The target was HyCI, a bacterial endopeptidase involved in the maturation of hydrogenase 3. The site on it was a mostly helical surface, with a short strand alongside, that mixed charged and hydrophobic side chains.

Target sequence: MTVNQLQILKDKLASCLNGKVVYMGIGNILRGDDGIGPELVARLSAKGLRTVDAGTAPENYIRPVARFEPDTVVLVDAVHLEREPGAVELLDRSEIMENTGFTTHTLSPVLVMERLEDETGAVVLMLAIQPRTLEFGAPLSPEVVRLLDILPDLLTLE

The binder was a 117-residue nanobody, numbered here sequentially along its chain rather than by an antibody scheme.

Starting design: QVQLVESGGGLVQSGDSLRLSCTASGRDFDFFATGWYRQAPGKRRELVADIMKDNPDWYADSVKGRFTISRDNTKDTVYLQMNSLKPEDTAVYYCNADEPDDHPEYWGKGTQVTVSS

Structure prediction before any mutation:
Amino acid sequence: MTVNQLQILKDKLASCLNGKVVYMGIGNILRGDDGIGPELVARLSAKGLRTVDAGTAPENYIRPVARFEPDTVVLVDAVHLEREPGAVELLDRSEIMENTGFTTHTLSPVLVMERLEDETGAVVLMLAIQPRTLEFGAPLSPEVVRLLDILPDLLTLE
Amino acid sequence: QVQLVESGGGLVQSGDSLRLSCTASGRDFDFFATGWYRQAPGKRRELVADIMKDNPDWYADSVKGRFTISRDNTKDTVYLQMNSLKPEDTAVYYCNADEPDDHPEYWGKGTQVTVSS
């Protein structure tokens, strides 16, 4: 991720993440970069932020997120963005549809976001991360490991 | 149908401790998330402490280091140990529980905690 791309993300985070924020980590820690969601929220939890580790079943964690009565909900997930590995985007529901195309696969994340909006009344966004690999048993890629070093500090900015 | 019954509230002095209990009755239930909310007069209800399956226990900043949430699975009971109580902790405390899948969310009727100075 370039210095310019990082600044654009930083500016978007500052403008979009308002009020009480809850982070939902989504993914399978056994499948390479698909573990970014759970791994990031573990680090955010250690910094005292409100987090839910939803693993591979985010539909089961709608009400656990709602228990916080958030103003903003941020899903963290590995998403194919047709960009370089380690690319990061902060996207709303309509932008997810534009950037990932509309398919049966994409409907599941959109439906979870819609349910969260309905249940909480919060603004719901996805912090979408382009994976290098989702191979079972693979470690996190160097690009994703770098993001785990960077993103917690950006998400704790005042 | 699961019913939640809170107990352990009362009137205490600043600096005292109380232990709240929330017991699930009715049928066996598997909890997904169980927590304590509180609501003081004229204020919004707030989550105070929470146990979620496969997640670390969570505490509101105002109670960290003073309150401890715990669960006894053999008794279907969740506890809130409240130490170093302050007048600001005065509220009705509610137990809430969420079961996995298609089960409804459950609420207790609440127990009053009053902390005098």

No design was made or assayed; all structures and outcomes were computed. In the starting model, the nanobody's three CDR loops and part of its framework covered the target's helical stretch from Asn60 to Phe68, and CDR2 also reached the strand bearing Val52 and Asp53. Every mutation below was in the binder, and each trial was built on, and compared with, the best design so far.

## Trial 1: Position 55

The first mutation was Asn55→Arg in CDR2. The asparagine had rested against the target's Asp53 and hydrogen-bonded to its backbone. The variant ranked far worse and could not be placed confidently on the target. An arginine near an aspartate can look attractive, but the original hydrogen bond was to the main chain, and the longer side chain probably could not reproduce it.

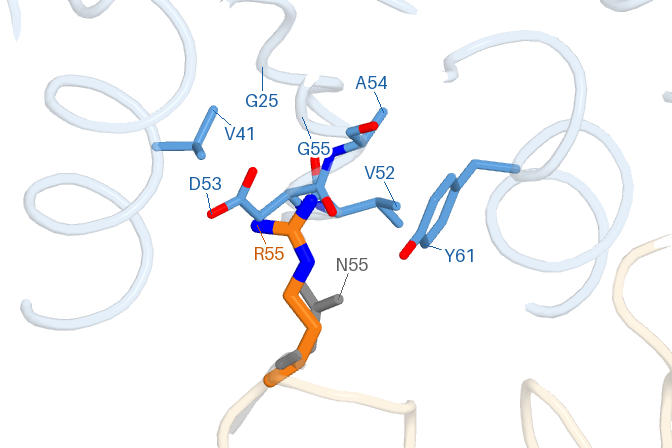
Asn55→Arg overlaid on the earlier pose near the target's Val52, Asp53 and Tyr61, with the old side chain gray, the new one orange and target residues blue. Each close-up shows one of several predicted models, with close polar atoms joined by dashes; the text counts only contacts that most of the models share.

## Trial 2: Positions 54, 57 and 58

Asp54→Gly/Asp57→Leu/Trp58→Ile changed CDR2 in three places. Asp54 had only grazed the target's Asp53 and Tyr61, Asp57 had no lasting contact, and Trp58 lay against the target's Arg50 and Phe68. The combination was predicted to weaken binding greatly, and no reliable pose emerged. Losing the broad indole ring, which suits both arginine and aromatic neighbors, was a plausible cause, although its effect was not isolated.

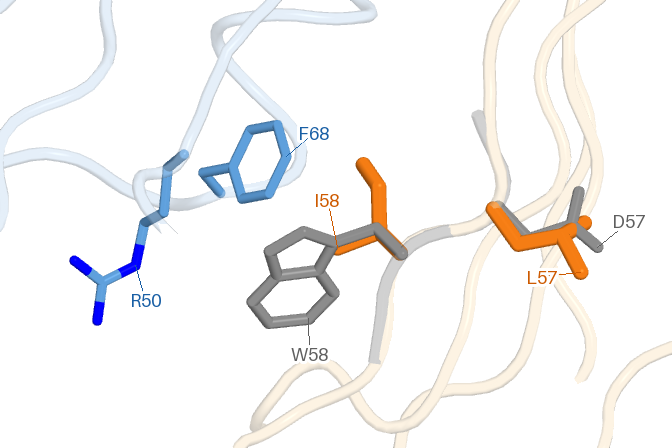
Trp58→Ile and Asp57→Leu on the earlier pose, with the target's Arg50 and Phe68.

## Trial 3: Position 103

His103→Phe altered a CDR3 residue whose backbone hydrogen-bonded to the target's Arg63. This design ranked worse, and its position on the target was uncertain. Phenylalanine has the same backbone groups, so the original contact did not explain the loss.

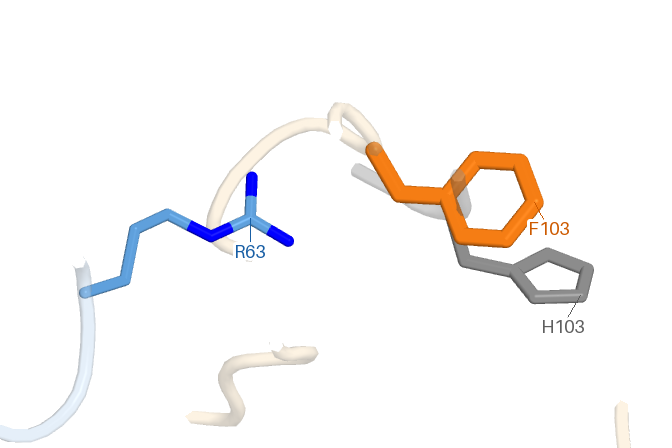
His103→Phe superimposed on the earlier pose beside the target's Arg63.

## Trial 4: Position 56

Pro56→Ser replaced a CDR2 proline that just brushed the target's Ser45. Binding was predicted to weaken, and the model settled on no dependable arrangement. Proline restricts the backbone, so it may have mattered more for holding its neighbor Asn55 in place than for its own contact.

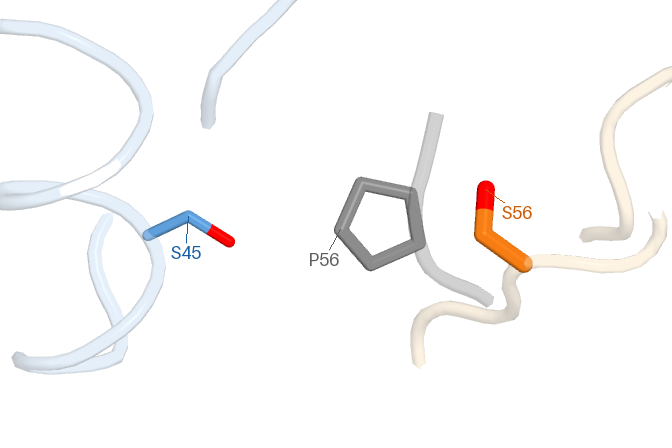
Pro56→Ser on the earlier pose, near the target's Ser45.

## Trial 5: Positions 32, 52 and 103

Phe32→Ile/Met52→Ile/His103→Ser changed one residue in each CDR. Phe32 had sat against the target's Asn60, Tyr61 and Pro64, Met52 against its Val52 and Pro64, and His103 had made the backbone hydrogen bond to Arg63. The variant ranked far better and became the best design so far, carrying all three mutations forward.

Ile32 kept the phenylalanine's partners, and Ser103 kept the backbone bond. Ile52 gave up the target's Val52 but now lay against Tyr61, Pro64 and Phe68. Compact, branched hydrocarbon side chains may have fitted this hydrophobic face of the helix more snugly, though no single mutation could be credited.

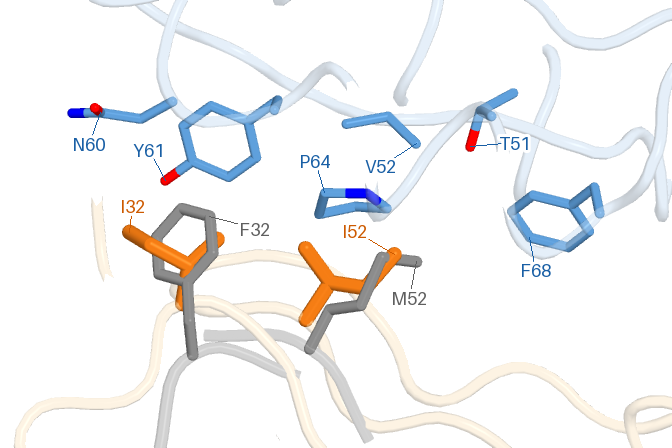
Met52→Ile and Phe32→Ile among the target's Val52, Asn60, Tyr61, Pro64 and Phe68.

## Trial 6: Position 54

Asp54→Gly was now tried alone, at a residue that made only glancing contact with the target's Asp53. The mutation was predicted to strengthen binding and was kept in the best design so far.

Gly54 had no steady contact, but the interface shifted elsewhere. The binder's Tyr37 and Asn96 gained hydrogen bonds involving the target's Arg67, with main-chain atoms taking part. The binder's Arg45 replaced Arg44 in a salt bridge to the target's Glu69, and Ile32 lost touch with Asn60. Removing a negative charge near Asp53, or letting the loop turn more easily, could have helped. The result also suggested that the other mutations had caused the loss in trial 2, although the background differed.

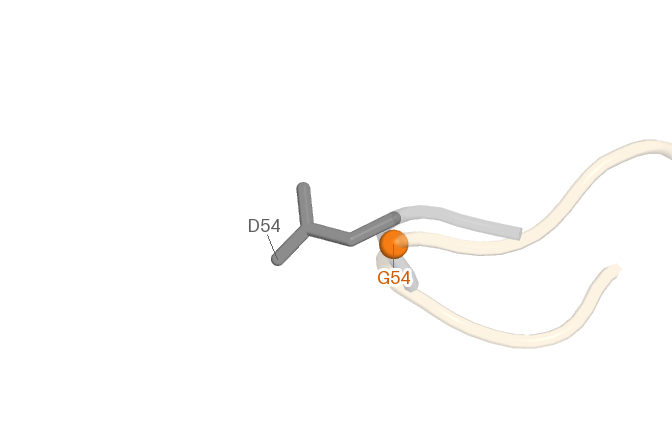
Asp54→Gly, with no target residue near enough to be drawn.

## Trial 7: Position 100

Pro100→Arg replaced a CDR3 proline that rested on the target's Asn60. The result ranked far worse. Arg100 found no stable partner, and the binder's Glu105 lost its packing and salt bridge with the target's Arg63. Ser103's backbone bond to Arg63, which had lapsed in the best design so far, returned. The proline had probably helped shape CDR3, and an added positive charge may also have been unwelcome near Arg63.

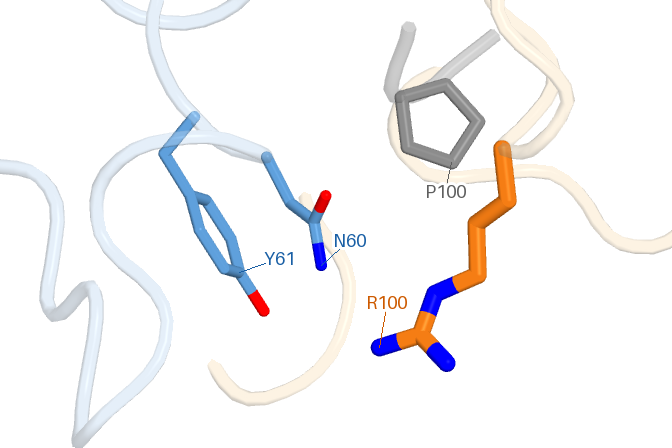
Pro100→Arg beside the target's Asn60 and Tyr61.

## Trial 8: Positions 50, 53 and 55

Next came Asp50→Gly/Lys53→Leu/Asn55→Arg, all in CDR2. Asp50 had formed a salt bridge with the target's Arg67, and Lys53 a backbone hydrogen bond to its Tyr61. Asn55 lay against the target's Val52 and Asp53, still bonded to the latter's backbone. A large weakening of binding was predicted, with no trustworthy pose. Arg55 had already fared badly alone, so the cost of removing the salt bridge could not be read from this trial.

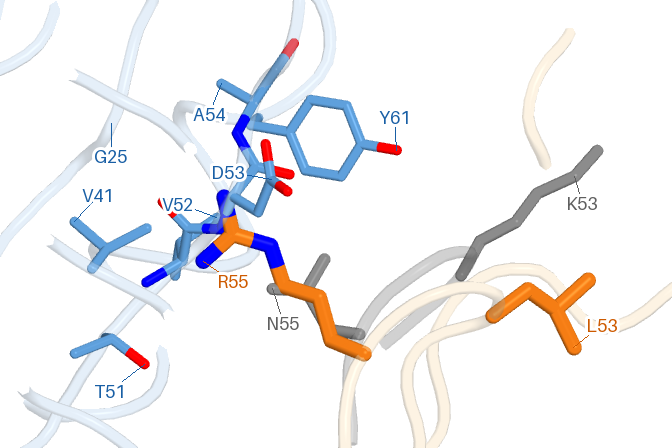
Asn55→Arg and Lys53→Leu overlaid on the earlier pose, near the target's Val52, Asp53 and Tyr61.

## Trial 9: Positions 32, 55 and 105

In Ile32→Thr/Asn55→Val/Glu105→Tyr, the isoleucine had contacted the target's Tyr61 and Pro64, and the asparagine its strand. Glu105 had packed and paired with the target's Arg63, while lying near the like-charged Glu119. This variant ranked far worse, and its placement was unresolved. Valine cannot form a side-chain hydrogen bond, threonine is more polar than isoleucine, and tyrosine lacks glutamate's charge, so any of the changes might have outweighed relief of the repulsion.

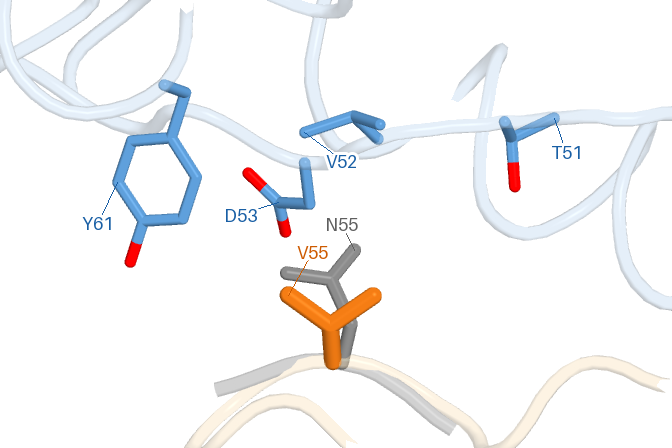
Asn55→Val on the earlier pose, next to the target's Val52 and Asp53.

## Trial 10: Position 55

Asn55→Tyr put an aromatic ring where the amide had met the target's Val52 and Asp53. The mutation was predicted to weaken binding sharply, and no convincing pose was found. Long and charged, branched and nonpolar, and aromatic replacements had now all appeared in poorly ranked designs. The likely requirement was a short polar side chain able to bond to the strand's backbone.

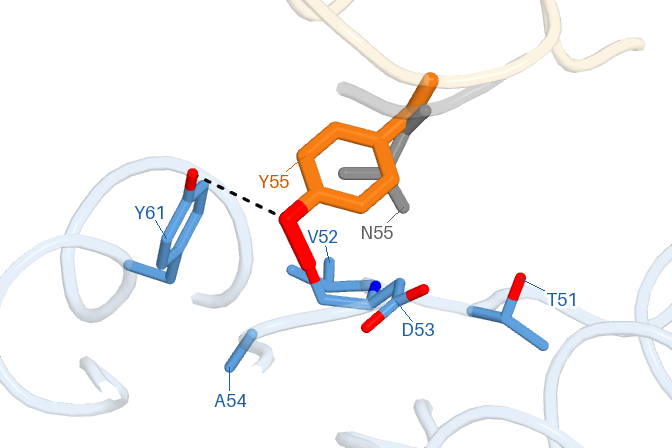
Asn55→Tyr near the target's Val52, Asp53 and Tyr61.

## Trial 11: Position 53

Lys53→Val changed the residue whose backbone hydrogen-bonded to the target's Tyr61. The ranking was essentially unchanged, and the best design so far retained lysine. Val53 made the same bond, suggesting that this contact needed neither the lysine's length nor its charge.

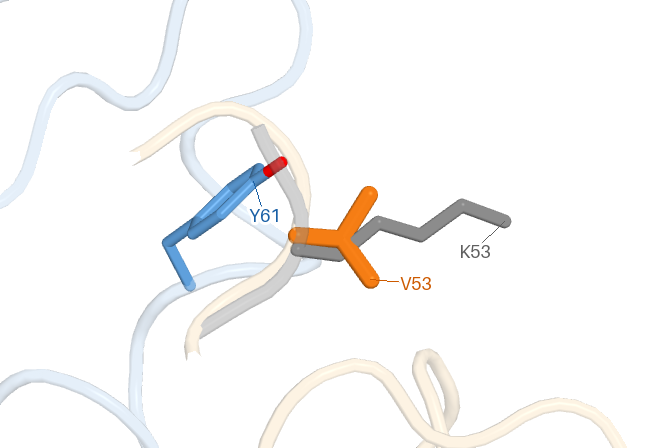
Lys53→Val beside the target's Tyr61.

## Trial 12: Positions 53, 97 and 100

Lys53→Asp/Ala97→Tyr/Pro100→Thr combined changes in CDR2 and CDR3. Lys53 had supplied the backbone bond to the target's Tyr61, Ala97 had lightly touched Arg67, and Pro100 had rested on Asn60. The design ranked far worse and yielded no credible complex. A new negative charge near the target's Asp53, crowding by tyrosine and loss of the proline's rigidity were all possible reasons, and could not be separated.

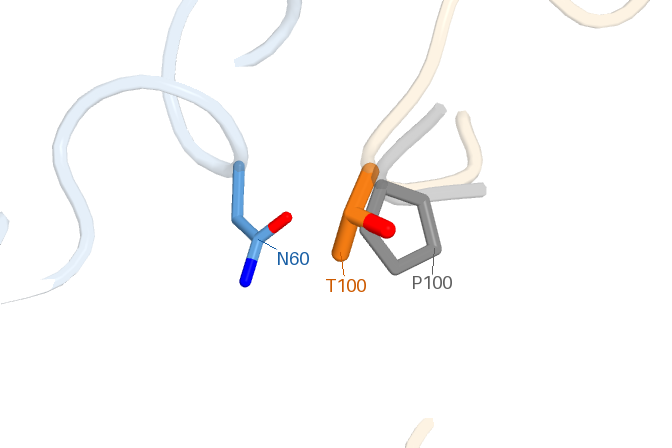
Pro100→Thr superimposed on the earlier pose, by the target's Asn60.

## Trial 13: Position 32

Ile32→Asn placed a polar side chain where isoleucine had covered the target's Tyr61 and Pro64. Predicted binding was much weaker. Asn32 hydrogen-bonded to the backbone of the target's Asn60, and the binder's Asp101 also bonded to that residue through its own backbone. However, Ala33 shifted from the target's Arg67 to Pro64, Ile52 left Phe68, and Asp98 lost its salt bridge to Arg63. New hydrogen bonds apparently did not compensate for disturbed hydrophobic packing.

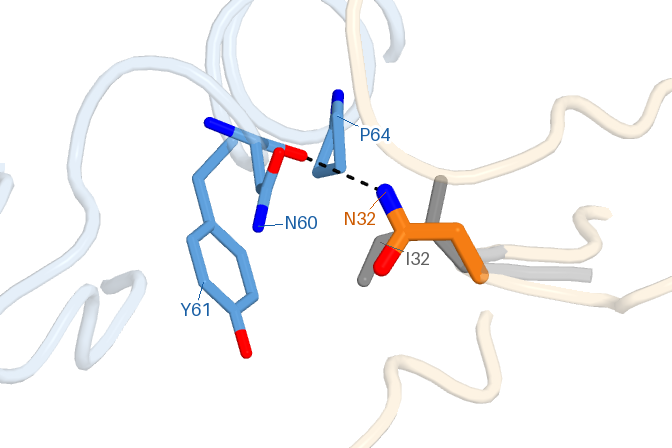
Ile32→Asn with the target's Asn60, Tyr61 and Pro64.

## Trial 14: Position 52

Ile52→Gln changed the residue nestled among the target's Tyr61, Pro64 and Phe68. It ranked far worse. Gln52 still touched Pro64 and hydrogen-bonded to its backbone, but no longer packed against either aromatic ring. Burying an amide means stripping away its water, and the new bond probably repaid neither that cost nor the lost nonpolar contact.

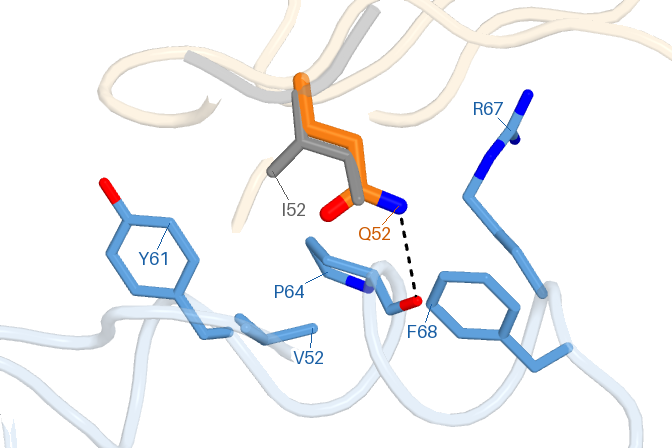
Ile52→Gln amid the target's Tyr61, Pro64 and Phe68.

## Trial 15: Positions 34, 98 and 100

Thr34→Asp/Asp98→Glu/Pro100→His involved CDR1 and CDR3. Thr34 had skimmed the target's Arg67, Asp98 had packed against Arg63 and formed salt bridges to both arginines, and Pro100 had contacted Asn60. Together the mutations were predicted to weaken binding substantially.

Asp34 still only skimmed Arg67, Glu98 kept Arg63 but lost Arg67, and His100 had no steady partner. The binder also lost the salt bridges from Arg45 to the target's Glu69 and from Asp102 to its Arg115, along with Asn96's backbone bond to Arg67. Acid placement seemed to matter more than total charge, but replacing the proline could also have explained the result.

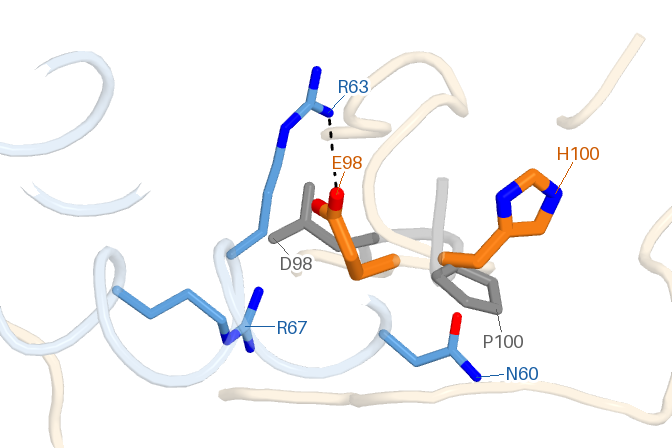
Asp98→Glu and Pro100→His with the target's Asn60, Arg63 and Arg67.

## The final design

The best design overall came from trial 6 and carried Phe32→Ile/Met52→Ile/Asp54→Gly/His103→Ser. It ranked far better than the start, and its interface was predicted with confidence.

Final design: QVQLVESGGGLVQSGDSLRLSCTASGRDFDFIATGWYRQAPGKRRELVADIIKGNPDWYADSVKGRFTISRDNTKDTVYLQMNSLKPEDTAVYYCNADEPDDSPEYWGKGTQVTVSS

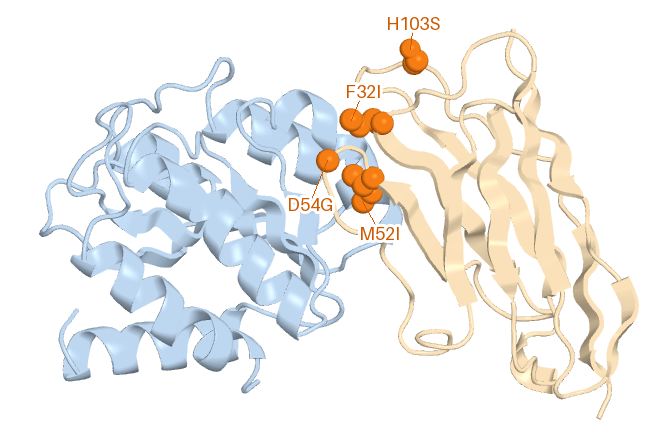
The final complex, with the target pale blue, the binder pale orange and side chains that differ from the start as orange spheres.

## What the target wanted from a binder

The predictions favored hydrophobic cover for the target's Tyr61, Pro64 and Phe68, supplied by isoleucines at binder positions 32 and 52. The binder's Leu47 and Trp58 extended that cover over Phe68, though neither was varied alone.

Around this center, the favored design met the target's Arg63, Arg67 and Arg115 with acids at binder positions 50, 98, 102 and 105. It also hydrogen-bonded to Arg67 through Tyr37 and Asn96, and paired Arg45 with the target's Glu69. These roles rested on modelled contacts rather than single mutations.

At the target's strand, the predictions favored the binder's Asn55, with Gly54 before it and Pro56 after, while position 53 accepted lysine or valine. In CDR3 they favored keeping Pro100. They argued against polar amides at 32 or 52, large side chains at 55, phenylalanine at 103 and replacing either proline, and against trading hydrophobic packing for an extra hydrogen bond.